The target, a CdiI immunity protein domain-containing protein from Micromonosporaceae, poses a problem of mixed chemistry. Across the helices and loops of the site, charged side chains that are comfortable in water lie among small polar groups and a few nonpolar ones. A binder has to cover this surface while making up for the water it displaces, and the candidate here is a helical minibinder of 82 residues. All structures and binding effects described below are computed, and none is measured.

Target sequence: MREQNAEPAIDVVRAFLGFKVADAEDLDEIRADLRQTAQVSTRKLRRELAAFEAVLADPPPGELARMVAGEGNWVLDDPSDAAAVAFLGQLAQILRETLDETN

Starting binder sequence: MSPKIQEELFKEINKFVKELEKFTPQELVEIDRKYGLSAILQRNIKIADENLPKRALRYAKLKLGQLILYIDEQEHREAEAQ

Computed backbone of the complex, before any changes:
Amino acid sequence: MREQNAEPAIDVVRAFLGFKVADAEDLDEIRADLRQTAQVSTRKLRRELAAFEAVLADPPPGELARMVAGEGNWVLDDPSDAAAVAFLGQLAQILRETLDETN
Amino acid sequence: MSPKIQEELFKEINKFVKELEKFTPQELVEIDRKYGLSAILQRNIKIADENLPKRALRYAKLKLGQLILYIDEQEHREAEAQ
Repeated sequence: MREQNAEPAIDVVRAFLGFKVADAEDLDEIRADLRQTAQVSTRKLRRELAAFEAVLADPPPGELARMVAGEGNWVLDDPSDAAAVAFLGQLAQILRETLDETN
Repeated sequence: MSPKIQEELFKEINKFVKELEKFTPQELVEIDRKYGLSAILQRNIKIADENLPKRALRYAKLKLGQLILYIDEQEHREAEAQ
């Protein structure tokens, strides 16, 4: 699997956190933005969901809490990697729901 | 950056977005090919991220990001049609 020039899943998640999460007030604002994106195209959202699922299937040790707090600018009640995984799971579910309701 | 200068920056970005919203996605792709519009939009997002307060930043990022998405999606459609 060396012939593909795909962006690493972790970098897609990091970019999503910086662009969609860092300046959002709550998950409802994130969901509203994703719904607007889906009205233009679902292609980017499907790529992002796939990246979230890949990261969640094999989480890099010691990185996710830092990413959520840093790039995501999101304060979790528990700043652990386990809580960051749960948060990314919530974002993946919002992506999934958005894609399901669009088609 | 002072609050007055931040307000003027936000007004300039918003004015830029409103002018670009007058174009069709096909026209935006043509502008992108000729002038590098996607790169200009990305630079404006970076400037907003560095200088605007959180509420104004979110609005600017969403509007500039939507224009980038229109260009990217239109380019993809044109590539598939060929």

## Trial 1: R77K

With R77K in place, the target is predicted to be engaged less well than by the starting design. Arg77, near the end of the binder's helix 4, only grazes the target's Val40. The lysine variant cannot be placed on the target with confidence, so its contacts are unknown. The positive charge is conserved, and so faint an original contact does not explain the loss. Arg77 stays.

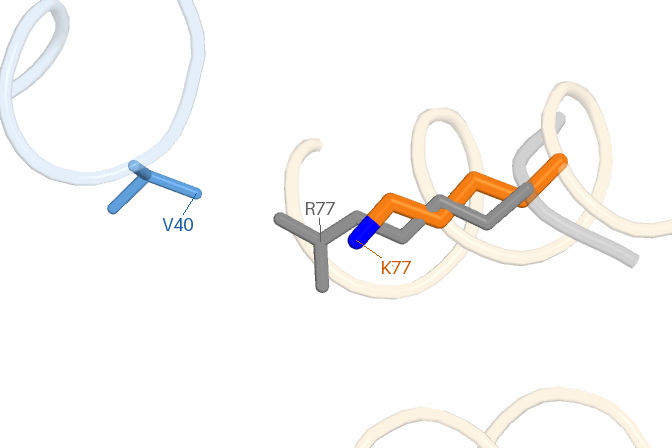
The R77K mutation beside target Val40, with the old side chain in gray, the new one in orange and the target in blue. Each close-up shows one of several predicted models, with close polar atoms joined by dashes; a bond that most other predictions lack is treated as absent in the text.

## Trial 2: L57R

Relative to the starting design, L57R seems to strongly favor complex formation in the prediction. Leu57 on helix 4 hardly reaches the target's Asp23, whereas Arg57 lies against this loop residue and forms a salt bridge with it. A leucine has little to offer a carboxylate, so the longer, positively charged side chain is the likely source of the gain.

Other contacts shift as well. Binder Leu69 now touches target Ser41, and binder Asp49 sits close to the like-charged Asp23. Binder Lys61 loses its hydrogen bond to the backbone of target Phe19, and binder Asp72 loses its salt bridge to target Arg43. The new pairing appears to outweigh these costs, and L57R is carried forward.

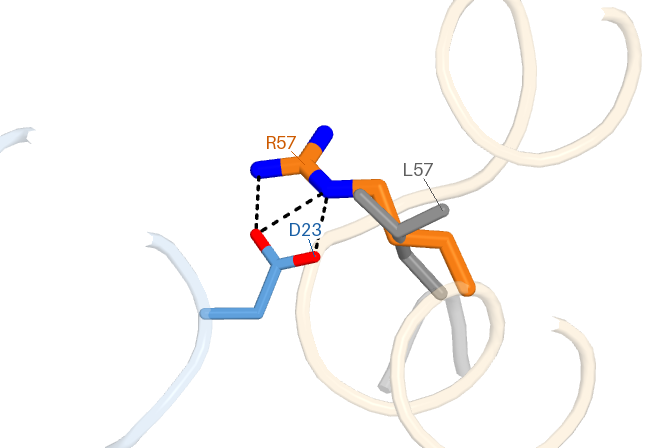
The L57R mutation, shown with target Asp23.

## Trial 3: Q66L

Predicted binding after Q66L is better than that of the best design so far. Gln66, midway along helix 4, makes only glancing contact with the target's Gln36 and Val40, while Leu66 settles against Gln36. Leucine can probably cover the methylene groups of that side chain without burying an amide of its own, and it also suits a helix well. Q66L is kept alongside L57R.

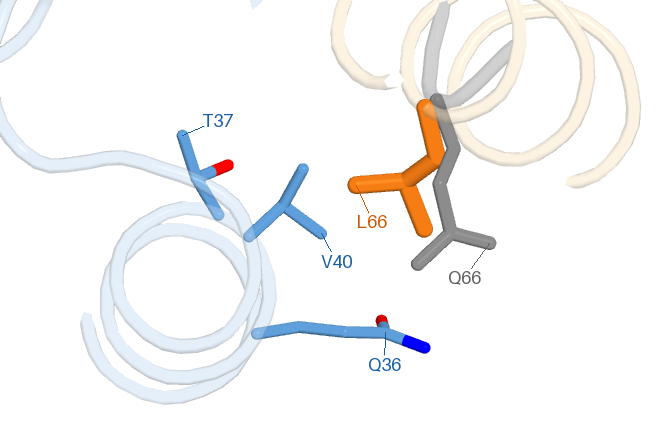
The Q66L mutation, shown with target Gln36, Thr37 and Val40.

## Trial 4: R58L and L62Y

The variant carrying R58L and L62Y gives a large loss of predicted affinity against the best design so far. On helix 4, Arg58 rests against the target's Asp23 and Glu29, donates a hydrogen bond to the Glu29 backbone and forms salt bridges with Glu29 and Asp33. Leu58 retains only the contact with Asp23. One turn along, Tyr62 touches target Asp33 as Leu62 does, and also reaches Gln36.

Removing the arginine's polar network from an acidic patch is the most plausible cause, although this trial cannot separate it from any effect of the bulkier tyrosine. Neither mutation is kept.

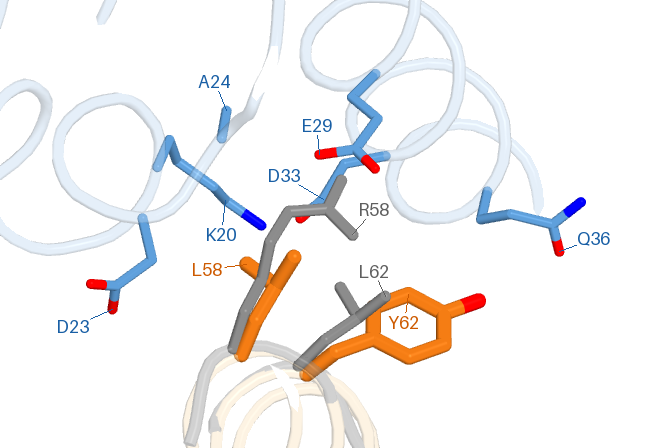
The R58L and L62Y mutations, with target residues including Asp23, Glu29, Asp33 and Gln36.

## Trial 5: Y70K and H76A

Against the best design so far, Y70K and H76A together are predicted to make a better binder. Both helix 4 positions keep their target partners: Lys70 takes over the tyrosine's contact with Val40, and Ala76 takes over the histidine's contact with Arg43. Elsewhere, binder Leu66 extends onto target Thr37, and binder Glu80 gains a salt bridge with Arg43.

The small alanine may give Arg43 room to meet Glu80, while the hydrocarbon stem of lysine may be enough to cover Val40. Neither mutation is tested alone, so the credit belongs to the pair, and both are carried forward.

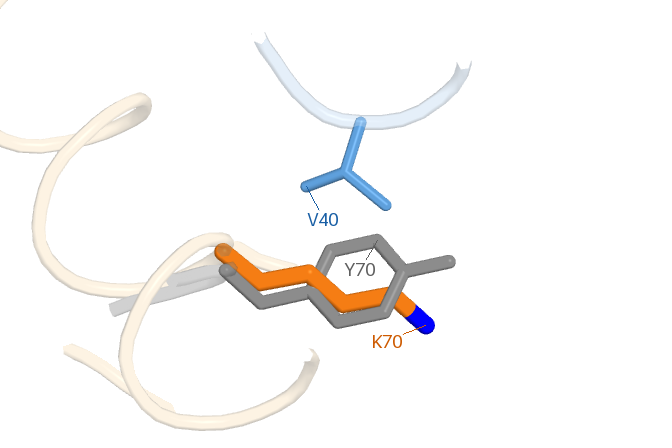
The Y70K mutation, shown with target Val40.

## Trial 6: D72E

The D72E change is predicted to be about neutral for binding, compared with the best design so far. Asp72 on helix 4 has no lasting contact with the target in this design, and neither does Glu72. The extra methylene does not restore the salt bridge to target Arg43 seen in the starting design. Asp72 stays.

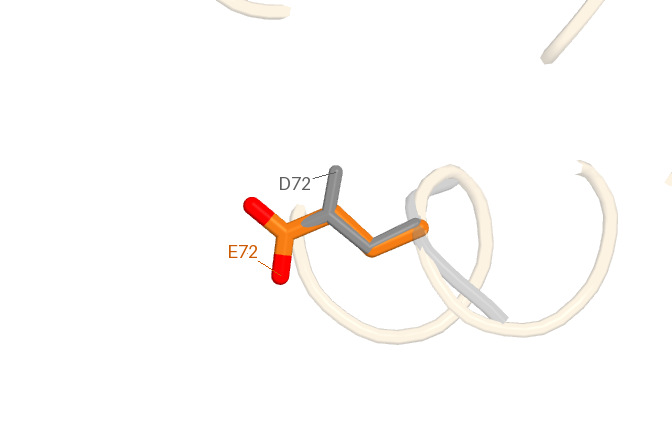
The D72E mutation, with no target residue near enough to be drawn.

## Trial 7: E73D and E80D

With E73D and E80D in place, the target is expected to be engaged about as well as by the best design so far. Glu73 on helix 4 touches and hydrogen-bonds to the target's Ser41, and lies along Arg43 in a salt bridge. Asp73 keeps all of this except the close packing with Arg43. Binder Asp80 pairs with Arg43 just as Glu80 does, and binder Leu66 picks up a contact with target Val40.

The shorter acids still reach their partner, perhaps because the arginine is flexible enough to adjust. With no clear gain, both glutamates stay.

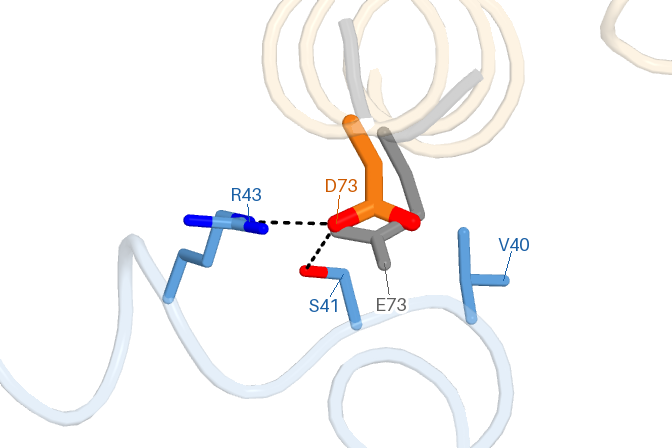
The E73D mutation, shown with target Val40, Ser41 and Arg43.

## Trial 8: E73D

Computed binding after E73D alone is on par with that of the best design so far. Asp73 again gives up the glutamate's packing against target Arg43 while preserving the salt bridge, along with the contact and hydrogen bond to Ser41. This suggests that the carboxylate matters more here than the length of the chain carrying it. Glu73 is retained.

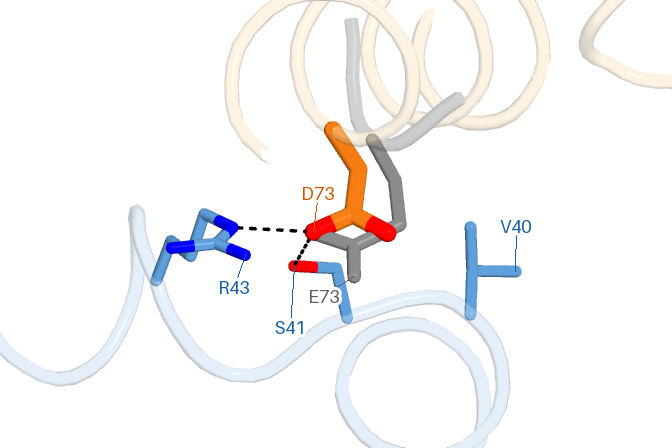
The E73D mutation on its own, beside target Val40, Ser41 and Arg43.

## Trial 9: I45W

The I45W variant gives a loss of predicted affinity relative to the best design so far. Ile45 reaches from helix 3 to the target's Phe19, and Trp45 touches the same ring. However, binder Lys61 loses both its contact with Phe19 and its hydrogen bond to the backbone of target Gly18. At the far end of the interface, binder Ala76 parts from target Arg43. The large indole may crowd Lys61 and shift how the binder sits, so the added nonpolar surface brings no net benefit. Ile45 stays.

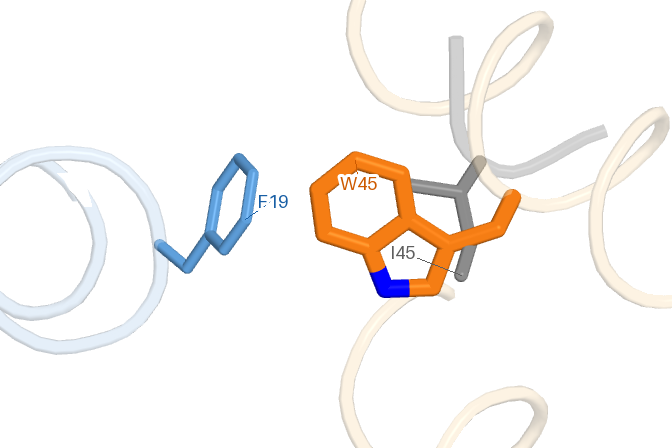
The I45W mutation, shown with target Phe19.

## Trial 10: K70R

Against the best design so far, K70R is predicted to leave binding essentially unchanged. Lys70 and Arg70 both lean on the target's Val40. Each offers a hydrocarbon stem and a positive tip, and a valine side chain cannot use the extra hydrogen-bonding capacity of arginine, which probably explains the tie. Lys70 stays.

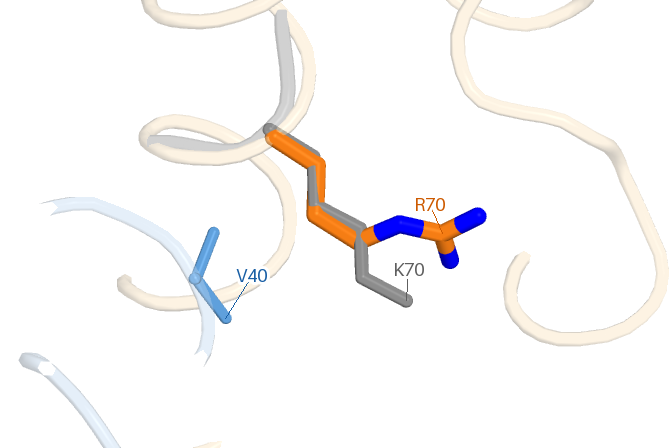
The K70R mutation, shown with target Val40.

## Trial 11: A39P

The A39P change is predicted to hurt binding severely, compared with the best design so far. Ala39 on helix 3 makes no persistent contact with the target, yet the proline variant has no reliable bound arrangement. The effect is therefore probably indirect. Proline lacks the backbone NH needed for helical hydrogen bonding and may distort the helix that presents Ile45, or the fold around it. Ala39 stays.

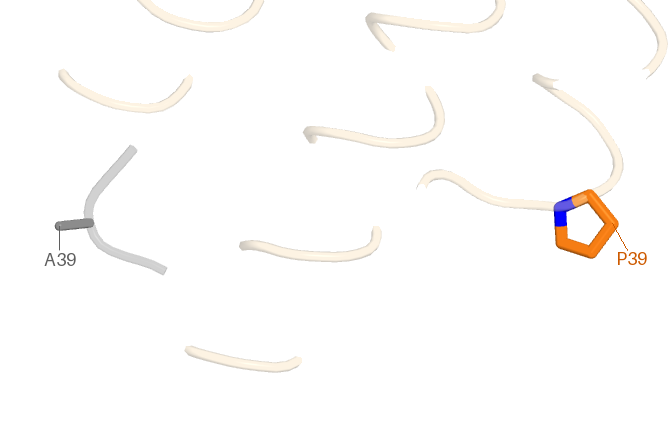
The A39P variant laid onto the earlier design's pose, with no target residue near enough to be drawn.

## Trial 12: L62E and L66K

With L62E and L66K in place, the target is predicted to be engaged far less well than by the best design so far. On helix 4, Leu62 sits against the target's Asp33, and Leu66 covers Gln36 and Thr37. The variant's position on the target is too uncertain for new contacts to be assigned.

Glu62 would bring a negative charge up to Asp33, and both new side chains would have to shed water to fit where the leucines do. Either effect could contribute, and the trial does not distinguish them. Both leucines stay.

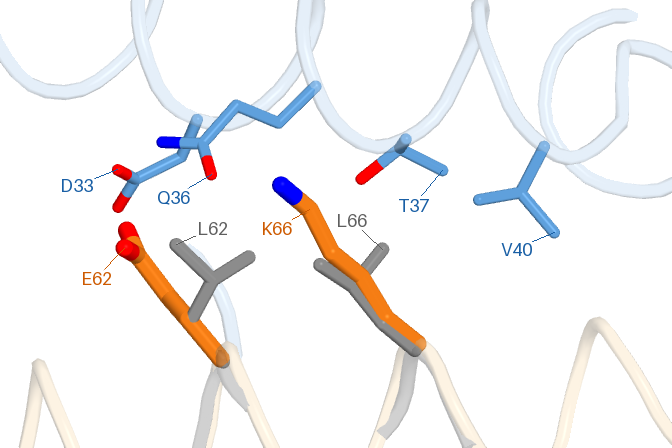
The L62E and L66K variant laid onto the earlier design's pose, with target Asp33, Gln36, Thr37 and Val40.

## Trial 13: R58G

Relative to the best design so far, R58G seems to strongly disfavor formation of the modelled complex. Gly58 only skims the target's Asp23, and the arginine's salt bridges to Glu29 and Asp33 vanish along with its hydrogen bond to the Glu29 backbone. Binder Leu69 also trades target Thr37 for Lys44.

This single mutation supports the reading of trial 4 that the acidic patch needs the arginine, although glycine may additionally loosen helix 4. Arg58 stays.

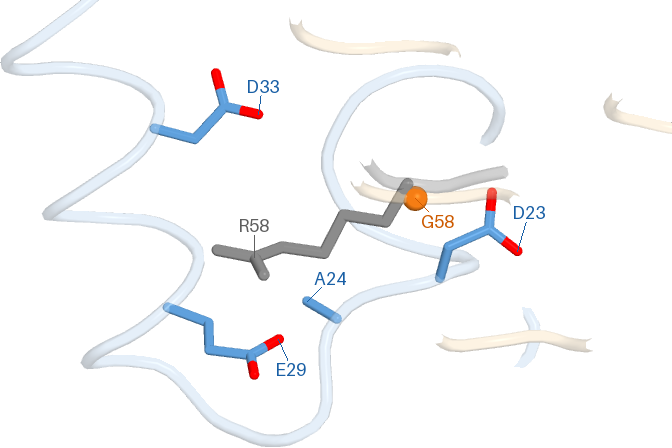
The R58G mutation, shown with target Asp23, Ala24, Glu29 and Asp33.

## Trial 14: L69P

Predicted binding after L69P is far worse than that of the best design so far. Leu69 nestles among the target's Thr37, Val40 and Ser41, all of which Pro69 only brushes. Proline is also likely to bend helix 4, which carries most of the interface, so lost packing and a disturbed backbone may both contribute. Leu69 stays.

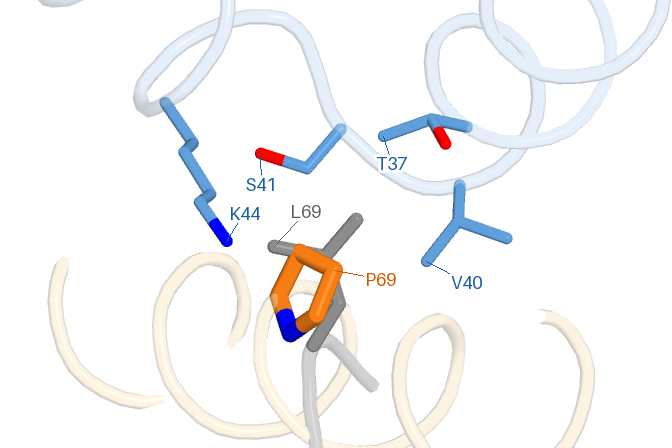
The L69P mutation, shown with target Thr37, Val40, Ser41 and Lys44.

## Trial 15: D49E and R58G

The variant carrying D49E and R58G gives a loss of predicted affinity against the best design so far. Asp49 on helix 3 lies near the like-charged target Asp23, whereas Glu49 has no consistent contact with the target. Gly58 again forfeits the network with target Glu29 and Asp33 and scarcely meets Asp23, while binder Ala76 loses touch with target Arg43.

The drop is milder than with R58G alone, possibly because D49E eases repulsion from Asp23. D49E is not tested with Arg58 present, so its value there remains open. Neither mutation is kept.

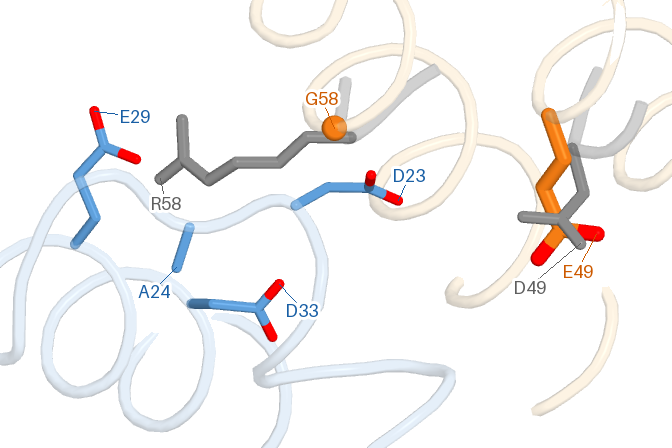
The R58G and D49E mutations, shown with target Asp23, Ala24, Glu29 and Asp33.

## Trial 16: E73Q

Against the best design so far, E73Q is predicted to make a much poorer binder. Gln73 still touches and hydrogen-bonds to the target's Ser41, but it loses the salt bridge and packing with Arg43. The salt bridge from binder Glu80 to Arg43 goes too. Glutamine preserves size while removing charge, whereas the tolerated aspartate of trial 8 preserves charge while reducing size. Together they point to negative charge as the feature that matters at position 73. Glu73 stays.

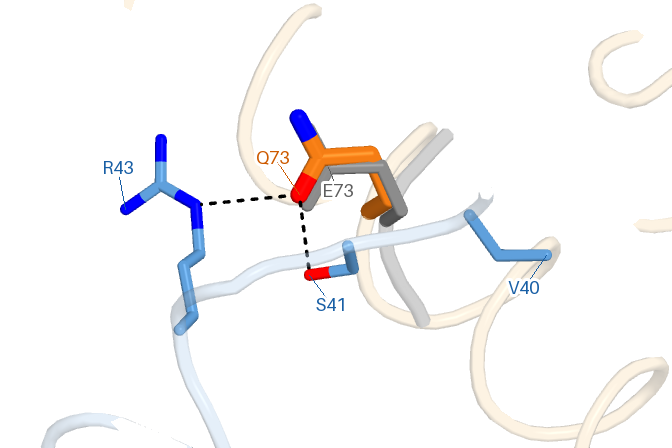
The E73Q mutation, shown with target Val40, Ser41 and Arg43.

## The resulting design

The best design overall carries L57R, Q66L, Y70K and H76A. It is predicted to bind far better than the starting design, and its interface is modelled with confidence.

Final binder sequence: MSPKIQEELFKEINKFVKELEKFTPQELVEIDRKYGLSAILQRNIKIADENLPKRARRYAKLKLGLLILKIDEQEAREAEAQ

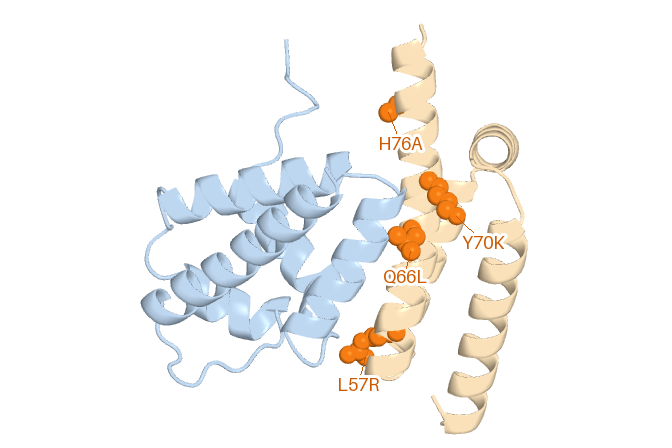
The whole final complex, with the target in pale blue, the binder in pale orange and the side chains that differ from the start as orange spheres.

## What this target wants from a binder

The predictions favor a helix whose binding face runs from positive through nonpolar to negative. At the positive end, long basic side chains meet the target's acids: binder Arg57 and Lys61 pair with Asp23, and binder Arg58 pairs with Glu29 and Asp33. In the middle, binder leucines 62, 66 and 69 cover the target from Asp33 to Ser41, and either lysine or arginine serves at position 70 beside target Val40. At the negative end, binder position 73 calls for a carboxylate, from glutamate or aspartate, facing target Ser41 and Arg43. Binder Ala76 and an acid at position 80 complete the surroundings of that arginine.

The predictions disfavor stripping the charge from binder positions 58 or 73, charging positions 62 and 66 together, and enlarging Ile45 to tryptophan against target Phe19. They also prefer arginine to lysine at position 77, for reasons the contacts do not reveal. Proline is strongly disfavored at both helical positions tried, whether in the interface at 69 or away from it at 39.